# Nanobody design against a bacterial DUF5615 domain-containing protein

Target, a bacterial DUF5615 domain-containing protein: MKIKLYLDEDVPLAFAQALINRGVNVFTTQTVKNDGKSDEEQLNYATKEGRTIFTHNKRDFMILHNECLGKGKEHARIILSDQMPVGILLRRFMKLWFSLNDTAVRNRLEFLSNWR

Starting nanobody, numbered sequentially rather than by an antibody scheme: EVQLVESGGGLVQPGGSLRLSCAASGFTFNIEYMGWFRQAPGQEREFVALISRDGDEIDYEDSAKGRFTISRDNAKNTVYLQMNSLKPEDTGVYFCAARQVSPSRGDSTAYWGQGTQVTVSS

The predicted pose of the binder on its target:
Amino acid sequence: MKIKLYLDEDVPLAFAQALINRGVNVFTTQTVKNDGKSDEEQLNYATKEGRTIFTHNKRDFMILHNECLGKGKEHARIILSDQMPVGILLRRFMKLWFSLNDTAVRNRLEFLSNWR
Amino acid sequence: EVQLVESGGGLVQPGGSLRLSCAASGFTFNIEYMGWFRQAPGQEREFVALISRDGDEIDYEDSAKGRFTISRDNAKNTVYLQMNSLKPEDTGVYFCAARQVSPSRGDSTAYWGQGTQVTVSS
């Protein structure tokens, strides 16, 4: 699978730009004009577009993940991270991005802290 | 056609050294990242090391730090892994990996080699 990102509104734009500069396919909520929509709507958008959502809103997306699993509803891969300096986000994400396989993975919740 | 070909694996005693090589061919665009993964029997494939094209981004998994050195020869599209102070837990199949960026689409594709066996045993 080629990873394509969808960055939640709370993710720094500097991180988005650094990823784009490194050849990562990135959409942001701002560029698709979804800013202000609910977390569920954001996850549904990412799922429909075949994108991995990246967010700092760990609690709400963990709840959405569990709800989708309980209902048998497919959802896009979710990457969760604490808010951190862009340099740290970038180092961790690039390891994760390098590690991802071509095979599409859905219904998966990833913690960026596992890629330190 | 894209190919990654690993070499340099083998059987070595604890404390020994091996140097892995991986030659990449068939790429039509620059290979932005190259690196190594390993897989022990019954385990998931795990990250070992990565290096960017310019060598300005280098990272290792924790147990490899100080023991392994990744390097890259862009003229040959070849990545190397120098493994020193090898331990039995380093045993596994080592896979070369590459990520090629598509300039026109902003996408990347991951490529994998077939792997080379490293066995660290008395």
């Amino acid at each position: 699978m080629k990873i394509k990102l969808y960055l939640d509104e709370d993710v720094p734009l500097a991180f988005a730009q650094a990823l784009i500069n490194r050849g990562v396919n990135v959409f942001t909520t701002q560029t698709v004009k979804n800013d202000g929509k609910s977390d569920e709507e954001q996850l549904n958008y990412a799922t429909k577009e075949g994108r991995t959502i990246f967010t700092h809103n760990k609690r709400d997306f963990m709840i959405l993940h569990n709800e989708c699993l309980g209902k048998g509803k497919e959802h896009a891969r979710i990457i969760l991270s604490d808010q951190m300096p862009v340099g740290i986000l970038l180092r961790r994400f690039m390891k994760l991005w390098f590690s991802l396989n071509d095979t599409a993975v859905r219904n998966r919740l990833e913690f960026l802290s596992n890629w330190r | 056609e894209v190919q990654l070909v690993e070499s340099g694996g083998g059987l070595v005693q604890p404390g020994g050294s091996l140097r892995l090589s991986c030659a990449a061919s068939g790429f039509t665009f620059n290979i932005e990242y190259m690196g190594w993964f390993r897989q022990a029997p019954g385990q998931e494939r795990e990250f070992v090391a990565l290096i960017s094209r310019d060598g300005d981004e280098i990272d290792y998994e924790d147990s490899a730090k100080g023991r392994f050195t990744i390097s890259r020869d862009n003229a040959k599209n070849t990545v190397y892994l120098q493994m020193n102070s090898l331990k039995p837990e380093d045993t596994g199949v080592y896979f070369c990996a590459a990520r090629q960026v598509s300039p026109s689409r902003g996408d990347s594709t991951a490529y994998w080699g077939q792997g080379t066996q490293v066995t660290v045993s008395s």

All structures and binding outcomes described here were computed, not measured.

## Design 1: D59Q and R99D

D59Q with R99D: a worse predicted binder than the starting design. In CDR2, D59 had formed salt bridges with target R91 and K95. In CDR3, R99 had rested against target W97 and F98 and hydrogen-bonded to the backbone of W97 and L100. The variant could not be placed reliably on the target. Removing one charge and reversing the other could both have hurt, but their effects were not separated.

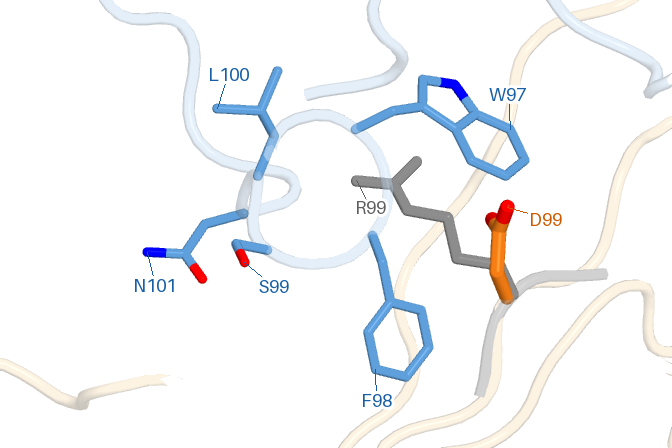
R99D overlaid on the earlier pose, with the old side chain in gray, the new one in orange and target W97, F98, S99, L100 and N101 in blue. Only one of the repeated predictions is pictured each time, with dashes for its possible hydrogen bonds; a bond that most other predictions lack is treated as absent in the text.

## Design 2: S108D

The S108D variant's predicted binding was weaker than that of the running best. The CDR3 serine had sat against target W97, and no dependable binding mode emerged with aspartate. A carboxylate is costly to shield from water and probably suited this aromatic neighbor poorly.

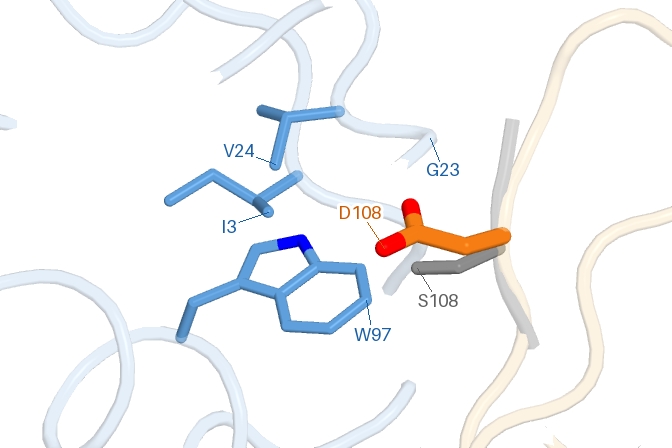
S108D overlaid on the earlier pose, near target I3, G23, V24 and W97.

## Design 3: L50V

With the L50V swap, the binder's modelled affinity fell. L50, in CDR2, had lain against target K95 and F98, whereas the variant had no well-defined placement. Valine is also hydrophobic but shorter, so it may have left a gap.

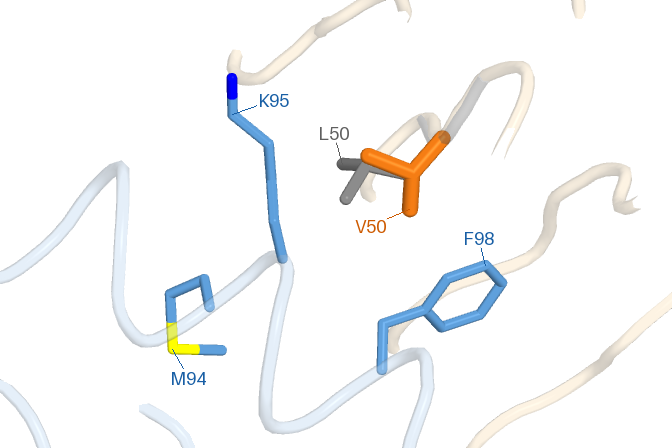
L50V overlaid on the earlier pose, near target M94, K95 and F98.

## Design 4: L50W

Edited by L50W, the binder was expected to bind less strongly. Its position on the target was uncertain, leaving nothing to compare with leucine's contacts to target K95 and F98. Since a smaller and a larger hydrophobic residue both did worse, the space probably fitted leucine closely.

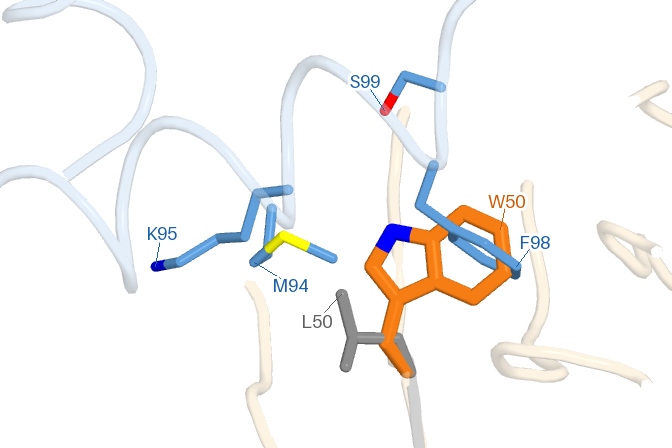
L50W overlaid on the earlier pose, near target M94, K95, F98 and S99.

## Design 5: P103L

The predicted effect of P103L on binding was favorable. The CDR3 proline had made no consistent contact, and leucine only grazed target I20 and G23. A little extra hydrophobic contact or a freer loop backbone may have helped, though such light contact explained little. This design became the running best.

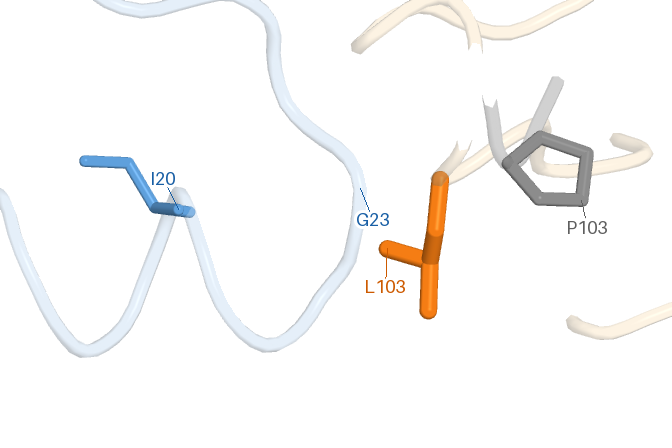
P103L with target I20 and G23.

## Design 6: A110K

A110K: a far better predicted binder. In the running best, this CDR3 alanine had no persistent contact, although its backbone had bonded to target D102 in the starting design. Lysine hydrogen-bonded to the backbone of target F98 and S99, and the backbone bond to D102 returned.

Target F98 and S99 lay at the end of a helix, where carbonyl groups often lack partners. A long, positively charged side chain can cap such an end, which plausibly explained the gain. The swap was carried forward with P103L.

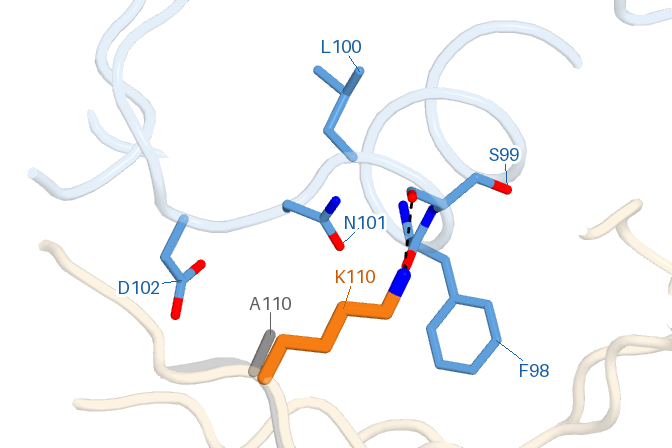
A110K with target F98, S99, L100, N101 and D102.

## Design 7: R99K and D107E

For the variant with R99K and D107E, computed binding was weaker than that of the running best. K99 kept arginine's packing against target W97 and F98 and its bond to the W97 backbone, but lost the L100 backbone bond and a salt bridge with D102. Binder K110 also lost its bonds to target S99 and D102. E107, also in CDR3, leaned on target K2 as D107 had. The contacts pointed toward R99K as the cause, but this design did not isolate it.

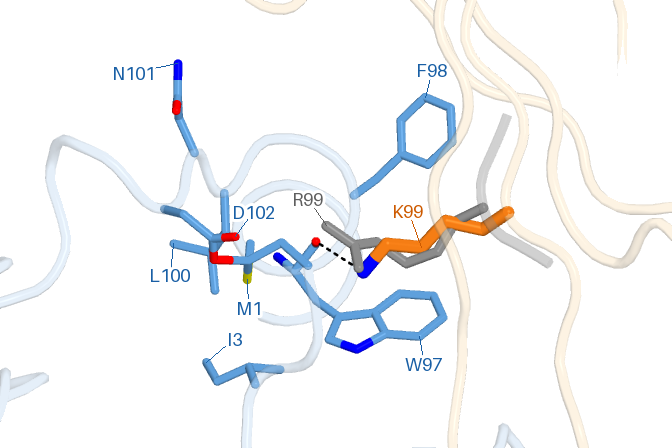
R99K with target residues including W97, F98, L100 and D102.

## Design 8: D56S and G106L

Through D56S and G106L, the binder's predicted affinity rose. Neither residue at CDR2 position 56 engaged the target consistently. In CDR3, the backbone hydrogen bond from G106 to target N25 gave way to leucine packing against G23 and N25, and binder L103 settled against target R22. Broader packing was a plausible cause, but neither swap could be credited alone. Both joined the running best.

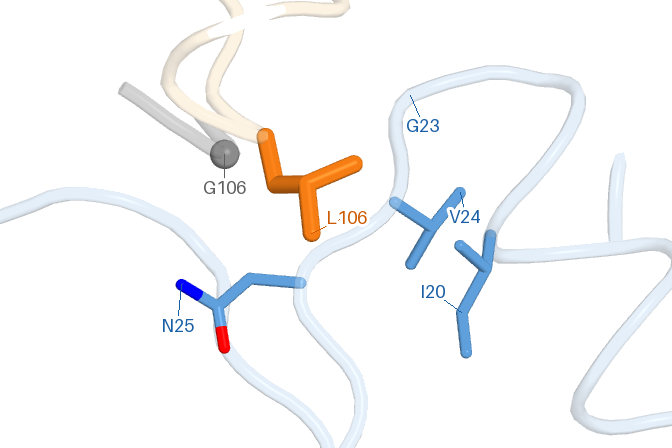
G106L with target I20, G23, V24 and N25.

## Design 9: E57S

With E57S, the binder was expected to bind far less strongly. E57, in CDR2, had formed a salt bridge with target R22, and the variant yielded no trustworthy complex. Serine probably lacked both the charge and the reach to hold that arginine.

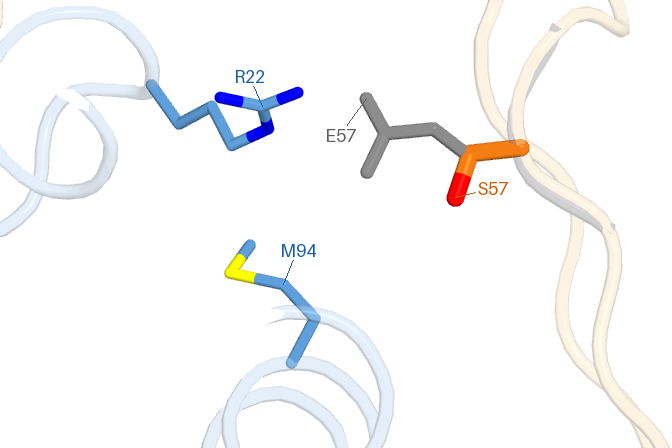
E57S overlaid on the earlier pose, near target R22 and M94.

## Design 10: R99K

R99K was evaluated alone, and the prediction was strongly unfavorable. Lysine again retained the contacts with target W97 and F98 while losing the L100 backbone bond and the D102 salt bridge. Binder K110 gained a bond to the target's L100 backbone but lost its own to D102, and binder T109 lost a hydrogen bond to target K2. Positive charge was apparently not enough: arginine's broad guanidinium group can bridge several acceptors in a geometry that lysine cannot copy.

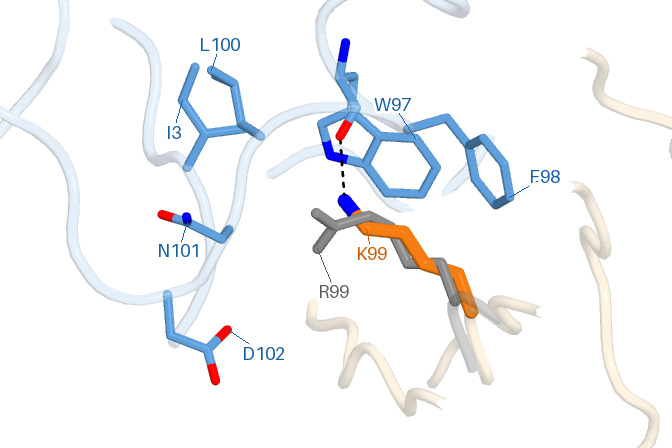
R99K with target I3, W97, F98, L100, N101 and D102.

## Design 11: K110N

K110N: a far worse predicted binder. K110 had bonded to the backbone of target F98 and S99 and, through its own backbone, to D102. No reliable arrangement was found with asparagine, which can donate hydrogen bonds but may have lacked the length or charge to cap the helix.

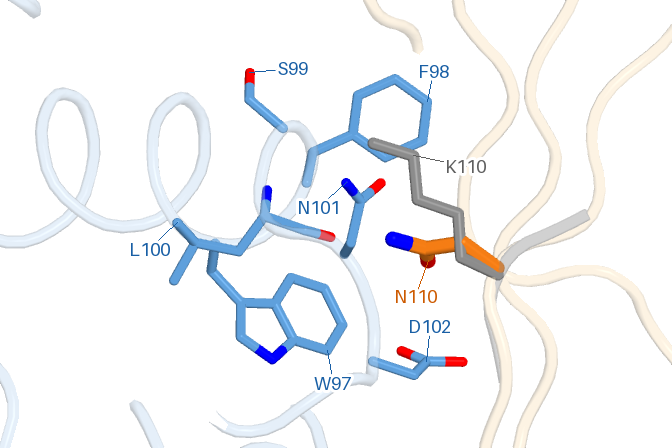
K110N overlaid on the earlier pose, near target W97 through D102.

## Design 12: Y33P and S108E

Modelled binding of the variant with Y33P and S108E was much weaker than that of the running best. Y33, in CDR1, had covered target M94, W97 and F98, while S108 had touched W97. The new contacts could not be established. Proline removed an aromatic ring and may have distorted the backbone, and glutamate added charge where aspartate had already fared poorly. Either or both could have been responsible.

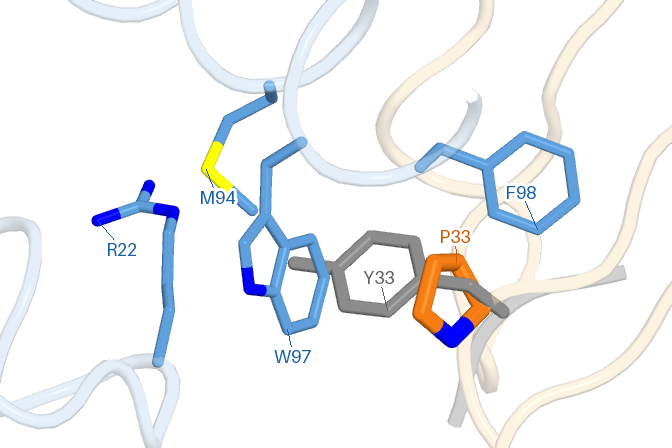
Y33P overlaid on the earlier pose, near target R22, M94, W97 and F98.

## Design 13: D107E and K110L

After D107E and K110L, computed affinity fell sharply. D107 had rested on target K2, whereas E107 only brushed K2 and G23. L110 skimmed target F98 through N101 without any of lysine's hydrogen bonds. The salt bridge from binder R99 to target D102 and the bond from binder T109 to target K2 also disappeared. Leucine's side chain cannot bond to carbonyls, which likely mattered, though D107E may have contributed.

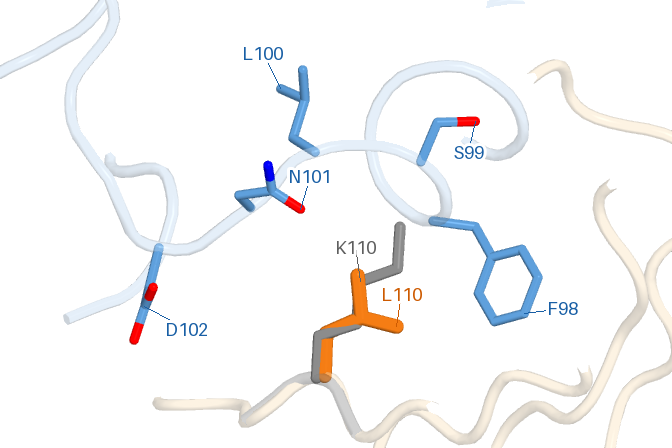
K110L with target F98, S99, L100, N101 and D102.

## Design 14: K110D

Carrying K110D, the binder was predicted to bind far less strongly. It had no clear placement, so nothing could be seen to replace lysine's bonds to target F98, S99 and D102. Aspartate would probably be repelled by the helix-end carbonyls and by target D102, consistent with a preference for a long, positive hydrogen-bond donor.

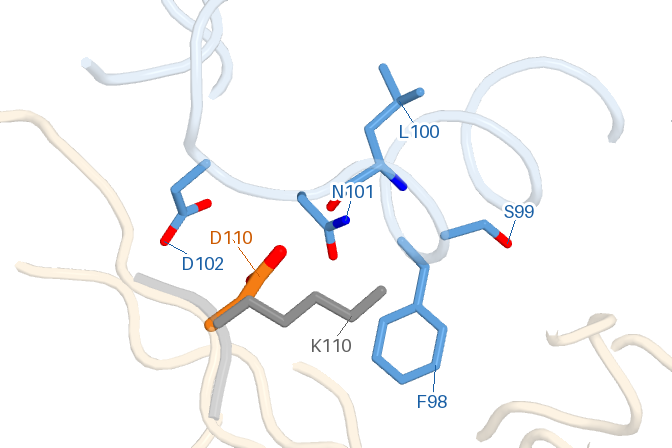
K110D overlaid on the earlier pose, near target F98 through D102.

## Design 15: L103P

The predicted effect of the reversion L103P was roughly neutral. Leucine's contact with target R22 vanished, and proline made no lasting contact. Binder R105 gained a bond to the backbone of target N21 and packing against G23, while binder L106 traded its packing on target G23 and N25 for a backbone bond to N25. These shifts may have compensated, suggesting that leucine's earlier advantage depended on the surrounding sequence. The running best kept L103.

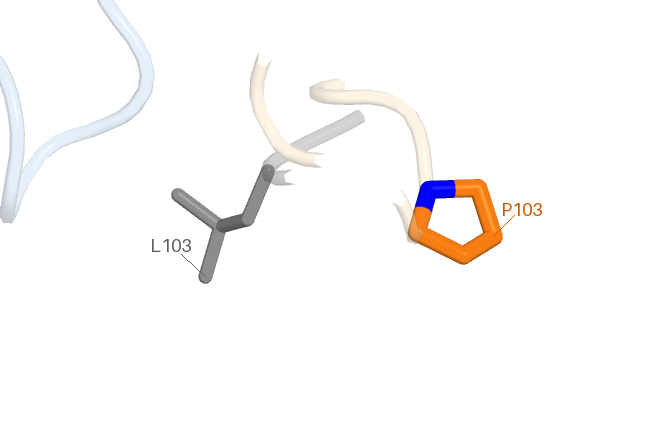
L103P with the old binder overlaid on the new pose and no target residue close enough to draw.

## Design 16: Y33L

Y33L: a much worse binder in the prediction. Leucine still touched target M94, W97 and F98, as tyrosine had. Binder E32 gained packing against target R22 and W97, and binder D59 against target R91. In CDR3, however, R99, L103 and L106 lost their packing against target F98, R22 and G23, respectively. The tyrosine ring may have helped seat that loop, an effect that the unchanged partners of position 33 would not reveal.

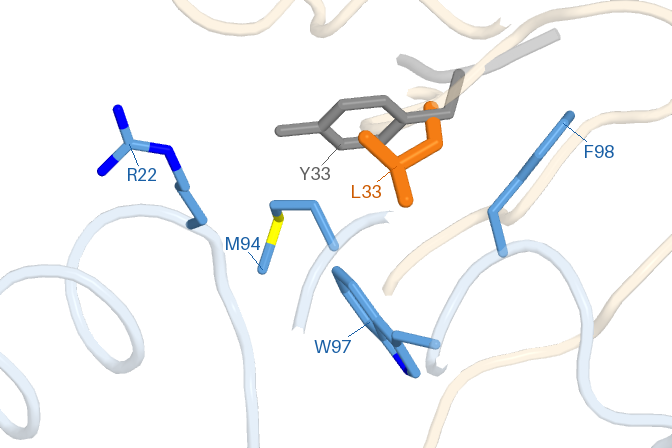
Y33L with target R22, M94, W97 and F98.

## Design 17: S108R

The S108R variant's expected binding was far weaker than that of the running best. Serine had fitted against target W97, and arginine gave no convincing binding mode. With both charges faring poorly here, the position probably suited a small, neutral side chain.

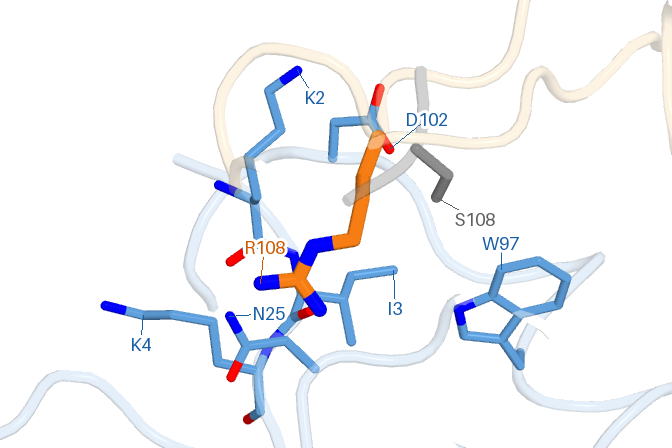
S108R overlaid on the earlier pose, near target K2, I3, K4, N25, W97 and D102.

## Design 18: E57T

With E57T, predicted affinity dropped steeply. Glutamate had paired with target R22, and the variant could not be positioned with any certainty. Threonine, like serine, is short and neutral, which supported the inference that the salt bridge mattered.

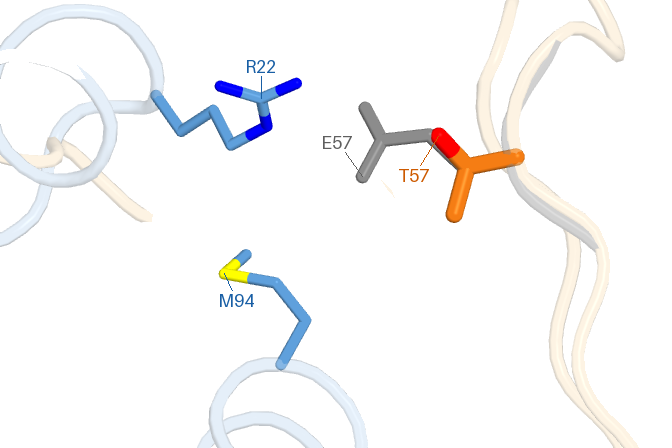
E57T overlaid on the earlier pose, near target R22 and M94.

## Overall best design

Design 8 was the overall best, carrying D56S, P103L, G106L and A110K. It was predicted to bind far better than the starting nanobody, with moderate confidence in the modelled interface.

Final sequence: EVQLVESGGGLVQPGGSLRLSCAASGFTFNIEYMGWFRQAPGQEREFVALISRDGSEIDYEDSAKGRFTISRDNAKNTVYLQMNSLKPEDTGVYFCAARQVSLSRLDSTKYWGQGTQVTVSS

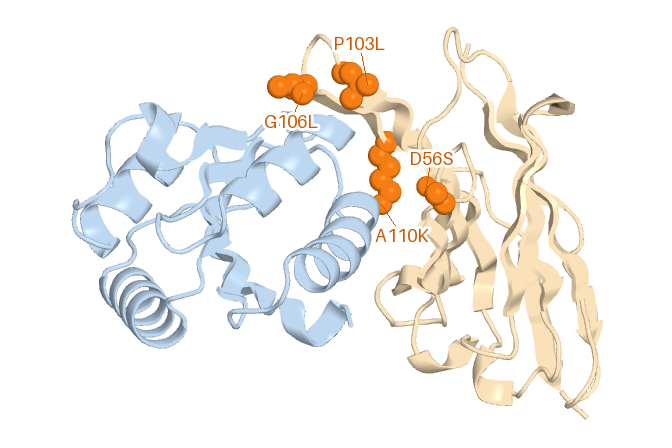
The final complex, with the target in pale blue, the binder in pale orange and side chains that differ from the start as orange spheres.

## What this target wants from a binder

The predictions favored close hydrophobic packing around target M94, K95, W97 and F98. On the binder, that meant tyrosine at 33, leucine rather than valine or tryptophan at 50, and a small, neutral serine at 108. Framework F37 and F47 also met this patch but were never varied.

At the end of that target helix, the predictions favored long, positive hydrogen-bond donors: binder R99 for the target's W97 and L100 backbone and D102, and binder K110 for its F98 and S99 backbone. Acidic binder residues matched the target's basic ones, most clearly E57 with target R22. Binder D59 paired with target R91 and K95 but was never changed alone, and binder D62, paired with target R116, went untested. Leucines at binder 103 and 106 added packing around target R22 to N25, although the first proved dispensable and the second was never isolated.

The swaps to avoid, by these predictions, were those that removed the ring at binder position 33, resized 50, put a short neutral residue at 57, charged 108, or replaced R99 or K110, even with a change as conservative as R99K.